# Mutating a nanobody against a Marivirga rhodanese-like protein

The starting design was a nanobody (VHH) that sat against a rhodanese-like domain-containing protein from Marivirga, using all three complementarity-determining regions (CDRs) and part of its framework. All structures and binding effects here were computed rather than observed.

Target sequence: MPNYKNLTIQEFDQGIKENPEAIILDVRTPSEFASGHLEHAVNAPNISEAISSLDPEKEYFVHCRVGGRSAVTAQYLSMKGFKNINNLNDSIDNTSLKLHKSSVKVA

Starting nanobody: QVQLVESGGGLVRTGGSLRLSCAASGSTSSDKLFKWYRQAPGLQREWIATIFSPRLIGYASSVEGRFTGSRENEETVYLYLNNLEPEDTAVYYCEVFVYRTREDYWGQGTQVTVSS

Computed backbone of the complex, before any changes:
């Protein structure tokens, strides 16, 4: 069985705060990421193309919108020998972390 | 302590292209996350790209398909600005986030001016 953790939003947000070297993988589509994302998140909508750029020894916090796509990604990474994978099993909309929003309304 | 140097800005006609570069200097063994922003006069700073690795790059919708980020190594990223429009006129800033220290560093910016 792949070995990854499923986290609540509170565990996810706290884990990021407690581990300064944690890498946040946002596996939503590029347009979802562009509309708003966690500060310092990395967009990885196609993990199979990105995996060679990732260090398997690092700690990863993986999320999508509500936990489905990110669970698939977490399973894939665990099967590839990644050792420290944390999946958000909740809506990212419930985060207490700072969001980066890219929209600028025309005044 | 990390210092950033942006370069590559300038004046270009509509439809033109520029390559911006951002070089981080300073000794560190930490992973880094590079981001590009721009700020036109009187507007809020706009995030435009996040660069983690050659294969992990995200873009704002306002520039997707026209701008391309790349990462040459641990210290250097580029932003290729293609098919430029007058609305792309802004000061372009590079930010680096150093994971180990959780510190953000900013360059002083490079001006891009697109004439009609």
């Amino acid at each position: 069985m792949p070995n990854y953790k499923n986290l609540t939003i509170q565990e996810f947000d706290q884990g990021i705060k407690e581990n300064p070297e944690a890498i946040i993988l946002d596996v939503r589509t590029p347009s979802e990421f562009a509309s708003g994302h966690l500060e310092h998140a990395v967009n990885a909508p196609n993990i199979s193309e990105a995996i060679s750029s990732l260090d398997p020894e690092k700690e990863y916090f993986v999320h999508c919108r509500v936990g489905g796509r990110s669970a698939v990604t977490a399973q894939y990474l665990s099967m590839k020998g990644f050792k420290n994978i944390n999946n958000l099993n909740d809506s990212i909309d419930n985060t207490s972390l700072k969001l980066h929003k890219s929209s600028v309304k025309v005044a | 302590q990390v210092q950033l140097v942006e370069s590559g800005g300038g004046l270009v006609r509509t439809g033109g292209s520029l390559r911006l570069s951002c070089a981080a200097s300073g000794s560190t063994s930490s992973d880094k996350l590079f981001k590009w922003y721009r700020q036109a006069p009187g507007l809020q700073r706009e995030w435009i790209a996040t660069i983690f690795s050659p294969r992990l790059i995200g873009y704002a919708s306002s520039v997707e398909g026209r701008f391309t980020g790349s990462r040459e190594n641990e210290e250097t990223v580029y932003l290729y600005l293609n098919n430029l429009e007058p609305e792309d006129t802004a000061v372009y800033y590079c930010e680096v986030f150093v994971y180990r220290t959780r510190e953000d560093y900013w360059g002083q910016g490079t001006q891009v001016t697109v004439s009609s």

Numbering is sequential along each chain and follows no antibody scheme.

The nanobody gathered Leu33, Lys35, Phe97 and Asp104 around target His40. In CDR2, Phe52 and Leu56 covered a hydrophobic patch formed by target Ile23, Val42, Ala44, Ala50 and Leu54. In CDR3, Tyr99 lay along target residues 21 to 23, while framework Trp47 rested against target Phe33, Ala34, His37 and His100. Salt bridges joined binder Asp31 to target Lys58 and binder Arg100 to target Glu21.

Each candidate carried mutations in the nanobody and was built from, and compared with, the best design so far, called the reference.

## Candidate 1: Asp104Ser

Adding Asp104Ser was predicted to leave binding about the same. In CDR3, Asp104 had hydrogen-bonded to target His40 but also sat near the like charge of target Glu39. Serine only grazed His40, so relief from repulsion may have offset the lost bond. The starting design remained the reference.

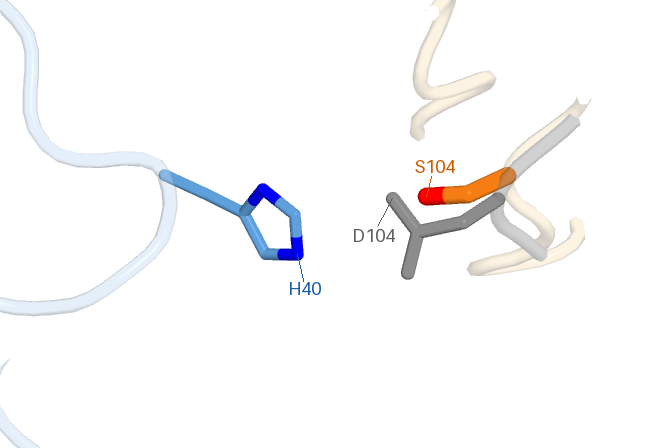
Asp104Ser beside target His40, with the old side chain in gray, the new one in orange and the target in blue. Throughout, dashed lines are the polar contacts of just the one model drawn; the description keeps to bonds found in a majority of the models.

## Candidate 2: Asp31Leu/Asp104Ser

Asp31Leu/Asp104Ser, assessed against the target, showed a computed gain in affinity. CDR1 position 31 traded its salt bridge with target Lys58 for contact with target Ile23, while Ser104 again only brushed His40. Since Asp104Ser alone had made little difference, leucine probably supplied the gain, perhaps by covering more of the hydrophobic patch. Both mutations entered the reference.

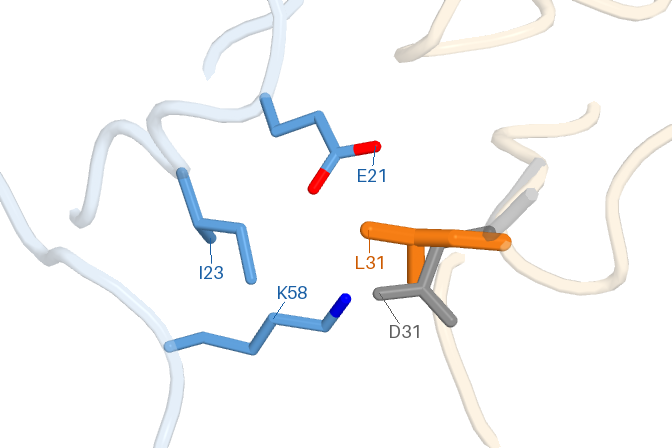
Asp31Leu with target Glu21, Ile23 and Lys58.

## Candidate 3: Gly58Pro/Tyr99Gln

Incorporating Gly58Pro/Tyr99Gln was expected to reduce affinity sharply, and the pair was dropped. Tyr99 had lain against target Glu21, Ala22 and Ile23, whereas Gly58 in CDR2 had no consistent partner. The candidate could not be placed reliably on the target. Losing the aromatic ring or constraining the backbone with proline could each have been responsible.

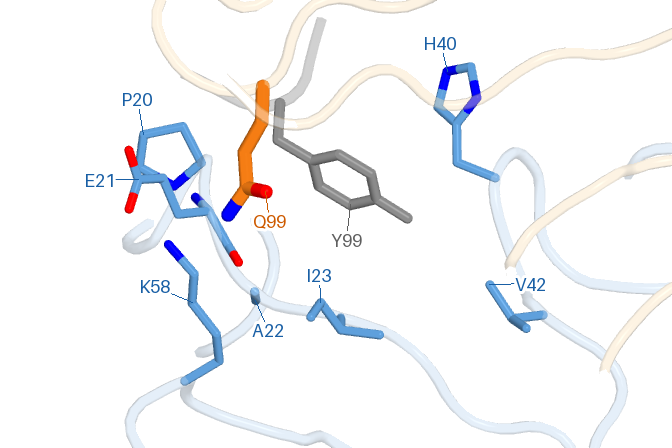
Tyr99Gln laid onto the reference pose, near target Glu21, Ala22 and Ile23.

## Candidate 4: Phe52Leu

Modelled in the complex, the Phe52Leu variant seemed a much weaker binder and was set aside. Phenylalanine had reached both Ile23 and Val42 of the target, but leucine kept only Val42. A new contact between binder Leu33 and Val42 did not compensate. Hydrophobicity alone was apparently insufficient without the reach and flat face of a ring.

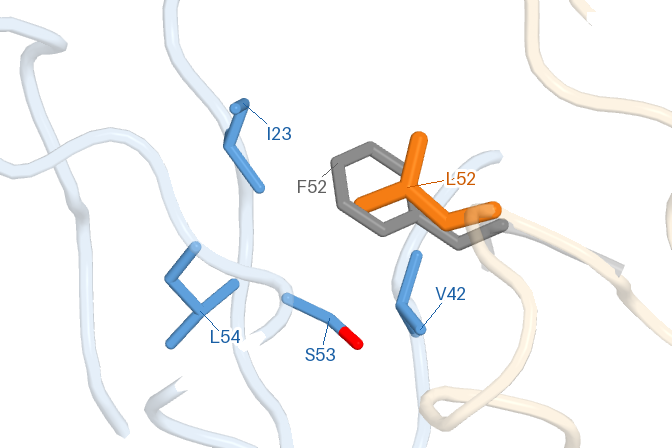
Phe52Leu among target Ile23, Val42, Ser53 and Leu54.

## Candidate 5: Leu56Gly/Tyr59Trp

The prediction for Leu56Gly/Tyr59Trp was a large loss in affinity, so the reference stood. Leu56 had nestled among target Val42, Ala44, Ala50 and Leu54, while Tyr59, also in CDR2, had only skimmed target Ala34. No dependable binding arrangement emerged. Stripping leucine from the hydrophobic patch was a plausible cause, although the bulkier tryptophan could not be excluded.

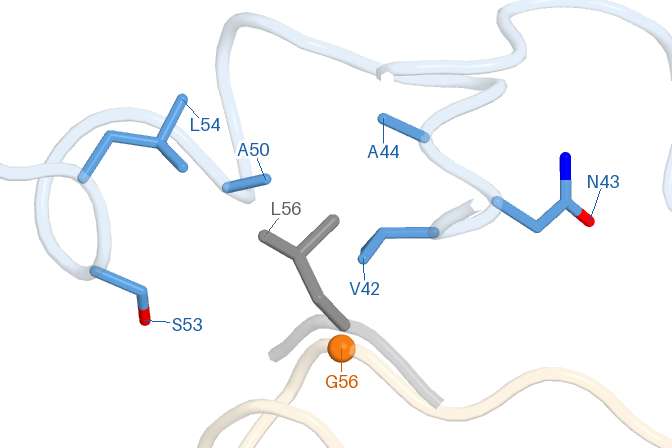
Leu56Gly superimposed on the reference pose, with target Val42, Ala44, Ala50 and Leu54.

## Candidate 6: Leu31Ser/Arg100Ser

Adding Leu31Ser/Arg100Ser was predicted to weaken binding, and neither mutation was kept. Position 31 gave up target Ile23 for a faint contact with Lys58. Position 100 in CDR3 lost its salt bridge to target Glu21 and merely brushed that residue and Pro20. A nonpolar contact and a charge pair disappeared together, so their costs could not be separated.

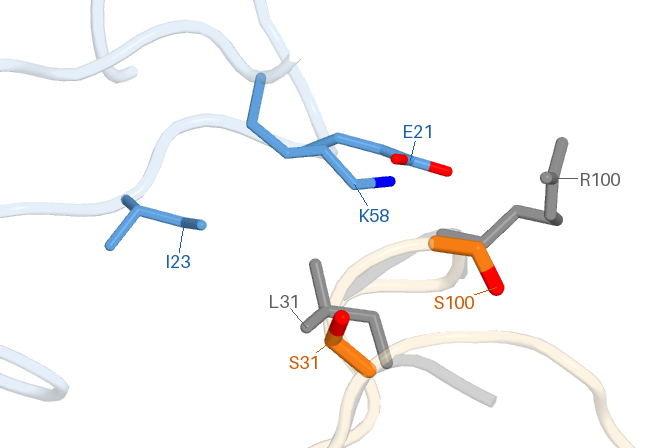
Leu31Ser and Arg100Ser with target Glu21, Ile23 and Lys58.

## Candidate 7: Phe52Met/Pro54Leu

Evaluated against the target, Phe52Met/Pro54Leu gave a large computed loss in affinity and was discarded. Methionine still reached target Ile23 and Val42, binder Leu33 gained contact with Val42, and position 54 in CDR2 had no stable partner before or after. These contacts did not explain the loss, which might have reflected the missing ring or an altered loop.

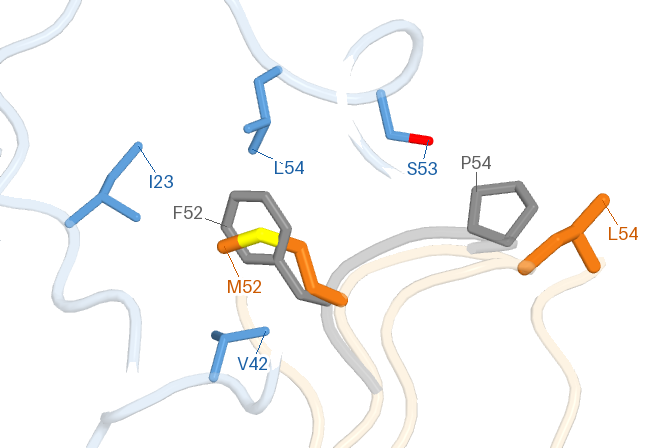
Phe52Met and Pro54Leu near target Ile23, Val42, Ser53 and Leu54.

## Candidate 8: Phe97Leu/Ser104Ala

Incorporating Phe97Leu/Ser104Ala was expected to reduce affinity greatly, leaving the reference unchanged. Both CDR3 residues had met target His40, Phe97 closely and Ser104 only lightly, and the variant had no trustworthy placement. Loss of the ring against the histidine was the more obvious suspect, but neither mutation was tested alone.

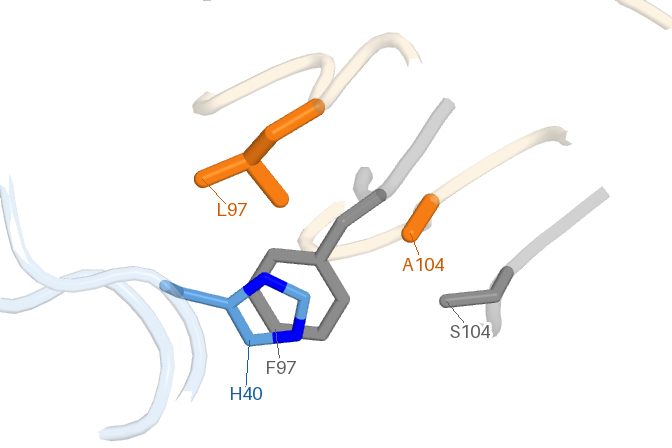
Phe97Leu and Ser104Ala beside target His40.

## Candidate 9: Pro54Thr

The Pro54Thr variant, modelled with the target, appeared to be a much stronger binder. Neither proline nor threonine made lasting contact with the target. The new interactions arose in the framework, where Gln39 met target Val106 and Arg45 lay against target Val104, forming a backbone-to-backbone hydrogen bond with it.

Proline restricts backbone geometry, so threonine may have let CDR2 relax and the nanobody settle against the target's C-terminal tail, though that link was only an inference. Pro54Thr joined Asp31Leu/Asp104Ser in the reference.

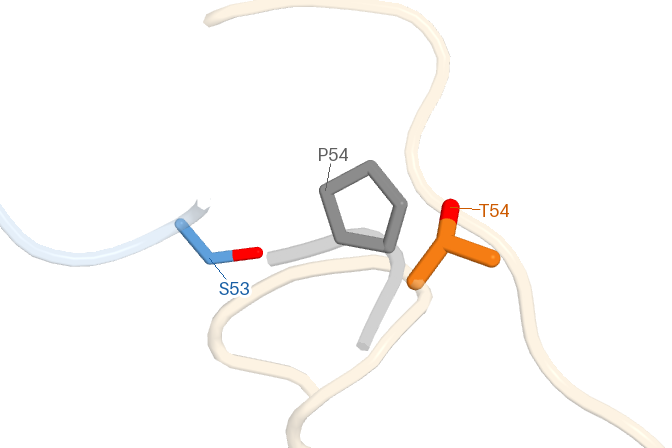
Pro54Thr near target Ser53.

## Candidate 10: Ser53Asp/Tyr99Arg

For Ser53Asp/Tyr99Arg, the prediction pointed to a loss in affinity, and the pair was not retained. Aspartate preserved the hydrogen bond from CDR2 to target Ser53 and added close contact with it. Arginine, however, replaced the snug fit of Tyr99 along target Glu21, Ala22 and Ile23 with glancing contacts.

Binder Arg102 gained a hydrogen bond to the backbone of target Lys17, but binder Leu31, Gln39 and Arg45 lost their packing against target Ile23, Val106 and Val104, respectively. The looser fit may have outweighed the new bond.

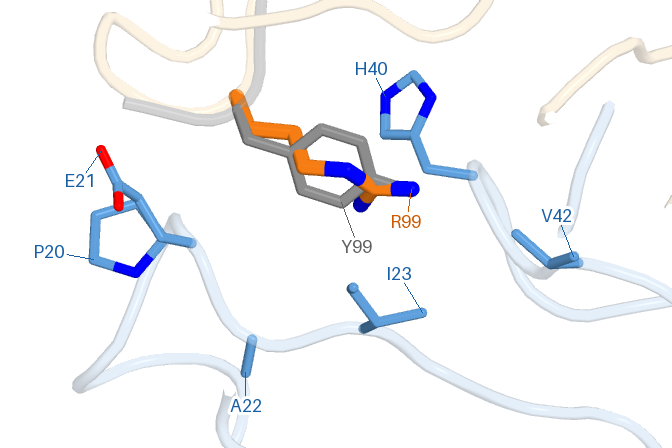
Tyr99Arg with target Pro20, Glu21, Ala22, Ile23, His40 and Val42.

## Candidate 11: Ile57Leu

Adding Ile57Leu was predicted to make binding weaker, so isoleucine stayed. Either side chain at this CDR2 position only grazed target Asn43. Elsewhere, binder Trp47 gained contact with target Ala34, but Gln39 lost target Val106 and Phe52 lost target Leu54, which it reached in the current reference. The change in branching seemed to act indirectly, by shifting how other residues sat.

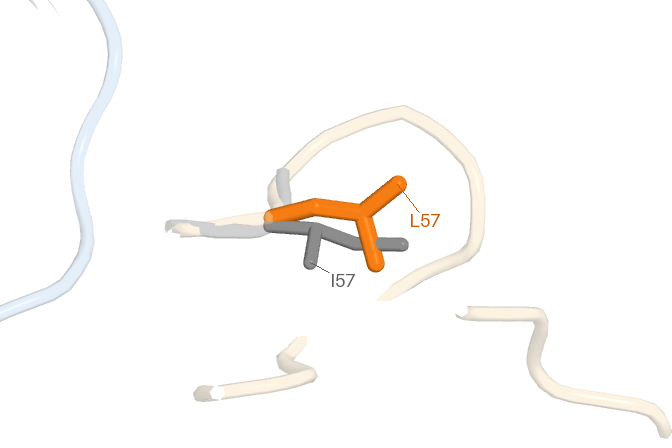
Ile57Leu, with no target residue close enough to be drawn.

## Candidate 12: Ile57Tyr/Phe97Asp

Ile57Tyr/Phe97Asp showed a steep computed loss in affinity and was rejected. Its position on the target was uncertain. Tyrosine added bulk where Ile57 had scarcely met target Asn43, and aspartate put a charge where Phe97 had leaned on target His40. As in candidate 8, a loss accompanied removal of the Phe97 ring, but a second mutation again clouded the cause.

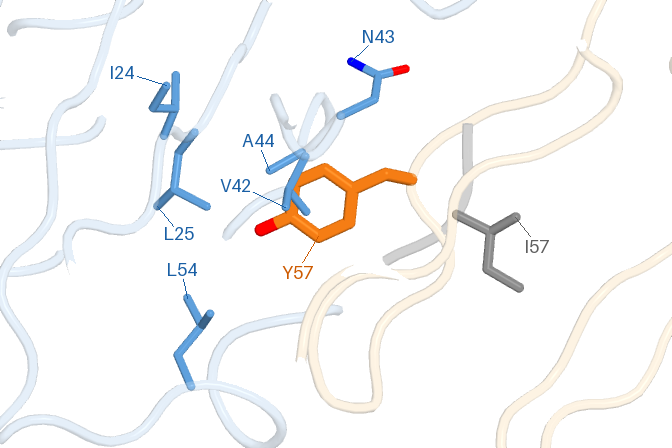
Ile57Tyr laid onto the reference pose, near target Val42, Asn43, Ala44 and Leu54.

## Candidate 13: Gly58Lys

Incorporating Gly58Lys was expected to cut affinity severely, and glycine was kept. In the reference, Gly58 lay just within reach of target Phe33 and Asn43. With lysine, no reliable complex was obtained. This single mutation suggested that the site either had little room for a side chain or needed a backbone shape that glycine adopts most easily.

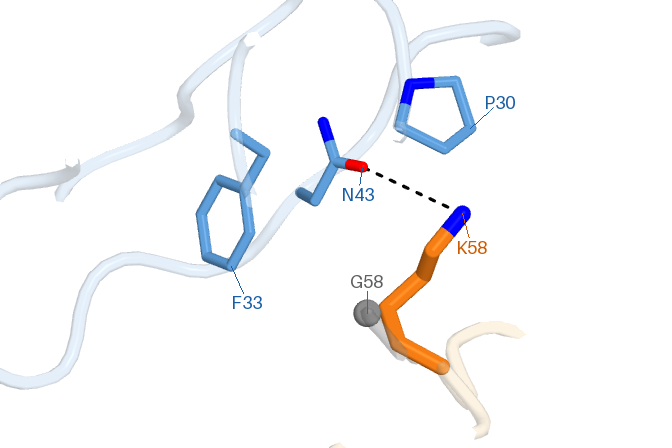
Gly58Lys with target Pro30, Phe33 and Asn43.

## Candidate 14: Phe52Tyr

In the modelled complex, the Phe52Tyr variant seemed to bind about as well as the reference, which it did not replace. Tyrosine preserved the contacts with target Ile23, Val42 and Leu54. Binder Arg102 shifted its hydrogen bonding from the backbone of target Pro20 to that of Ile16 and Lys17, and binder Tyr99 lost target Ala22. The added hydroxyl appeared tolerable, consistent with the ring being what mattered.

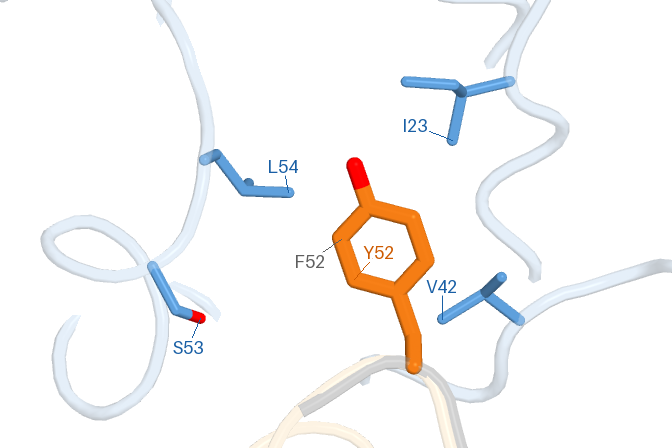
Phe52Tyr among target Ile23, Val42, Ser53 and Leu54.

## Candidate 15: Leu33Met/Gly58Phe

The prediction for Leu33Met/Gly58Phe was a large drop in affinity, and neither mutation advanced. Methionine maintained the CDR1 contact with target His40, and phenylalanine pressed against target Phe33, Val42 and Asn43. However, binder Gln39 lost target Val106, and Arg45 lost both its packing and its backbone hydrogen bond with target Val104. The new ring may have won local contact at the price of levering the framework off the tail, although a contribution from methionine remained possible.

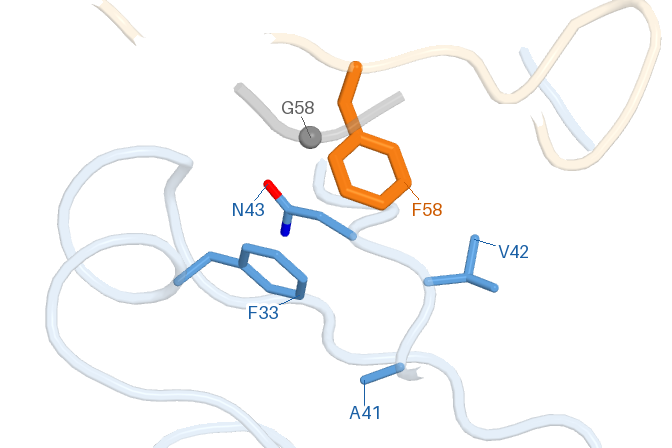
Gly58Phe with target Phe33, Ala41, Val42 and Asn43.

## Candidate 16: Leu33Ala/Ser104Arg

Adding Leu33Ala/Ser104Arg was predicted to make binding far weaker, so the reference held. The candidate found no well-defined position on the target. Alanine shortened a side chain that had rested on target His40, while arginine brought bulk and positive charge where serine had lightly touched that histidine. Either could have disturbed the cluster around it.

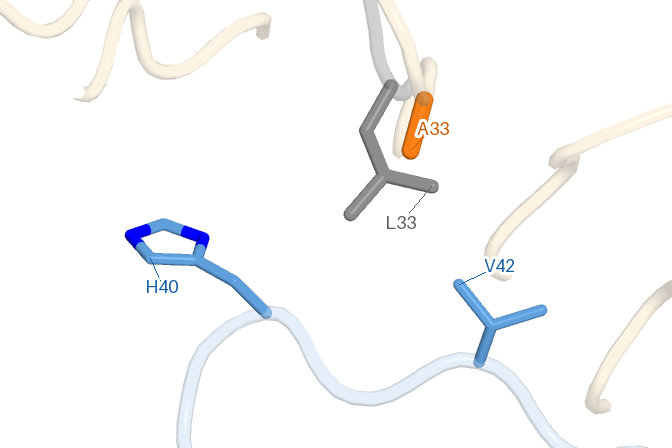
Leu33Ala superimposed on the reference pose, beside target His40 and Val42.

## Candidate 17: Phe52Gly

Phe52Gly, assessed against the target, gave a large computed loss in affinity and was dropped. It removed the side chain that had spanned target Ile23, Val42 and Leu54, and the complex could no longer be modelled with confidence. Together with the leucine and tyrosine results, this supported an aromatic anchor at position 52.

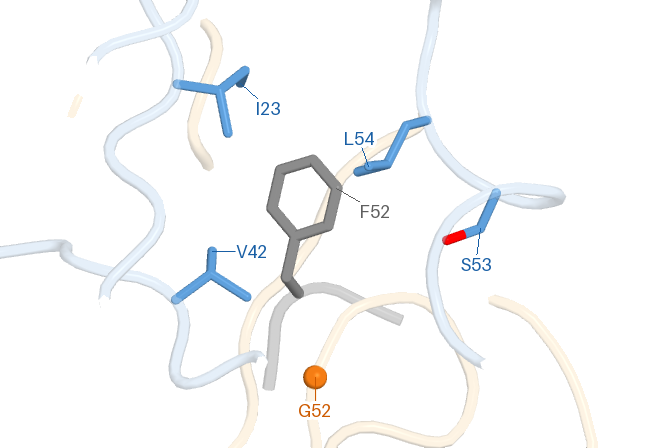
Phe52Gly with target Ile23, Val42, Ser53 and Leu54.

## Candidate 18: Leu56Phe/Gly58Val

Incorporating Leu56Phe/Gly58Val was expected to reduce affinity sharply, and the pair was not adopted. Leu56 had fitted among target Val42, Ala44, Ala50 and Leu54, with Gly58 skirting target Phe33 and Asn43. Enlarging both left no convincing placement. Crowding was plausible, but given the sensitivity of position 58, valine alone might have caused the loss.

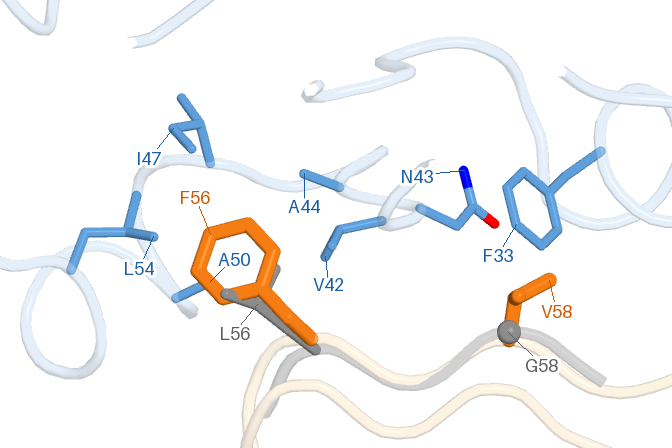
Leu56Phe and Gly58Val laid onto the reference pose, near target Phe33, Val42, Asn43, Ala44, Ala50 and Leu54.

## The final design: Asp31Leu/Pro54Thr/Asp104Ser

Candidate 9 was the best design overall, with a confidently modelled interface and much better predicted binding than the starting nanobody.

Final sequence: QVQLVESGGGLVRTGGSLRLSCAASGSTSSLKLFKWYRQAPGLQREWIATIFSTRLIGYASSVEGRFTGSRENEETVYLYLNNLEPEDTAVYYCEVFVYRTRESYWGQGTQVTVSS

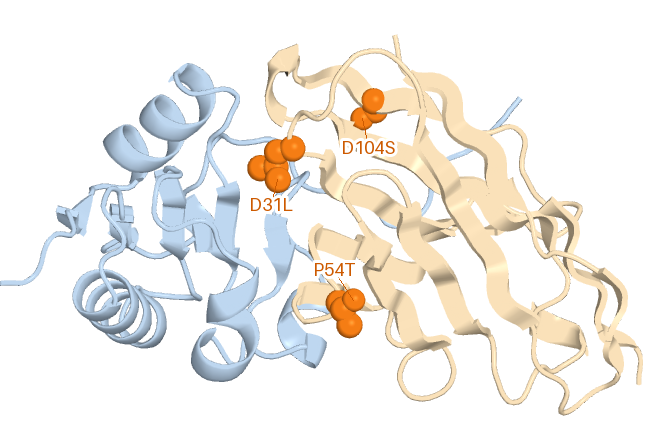
The whole final complex, with the target in pale blue, the binder in pale orange and the Asp31Leu, Pro54Thr and Asp104Ser side chains as orange spheres.

## What this target wants from a binder

The predictions favored nonpolar cover for the target patch around Ile23, Val42 and Leu54. The clearest preference was for an aromatic ring, phenylalanine or tyrosine, at binder position 52. Leucine suited position 31 better than a salt-bridging aspartate, and Leu56 also appeared worth preserving, though it was never mutated alone.

Around target His40, the favored designs kept binder Leu33, Lys35 and Phe97, with serine tolerated at position 104. They also kept binder Tyr99 and Arg100 near target Glu21. Support for Leu33, Phe97, Tyr99 and Arg100 came from paired mutations, and for Lys35 from contacts alone.

The framework carried the rest of the modelled interface, with Trp47 against target Phe33, His37, His100 and Ser102, and Gln39, Gln44 and Arg45 along the target's tail. Threonine at binder position 54 favored that fit without steadily touching the target itself, and isoleucine was preferred to leucine at 57. The predictions argued against replacing binder Gly58, removing the ring at 52, or gaining a local contact at the expense of those along the tail.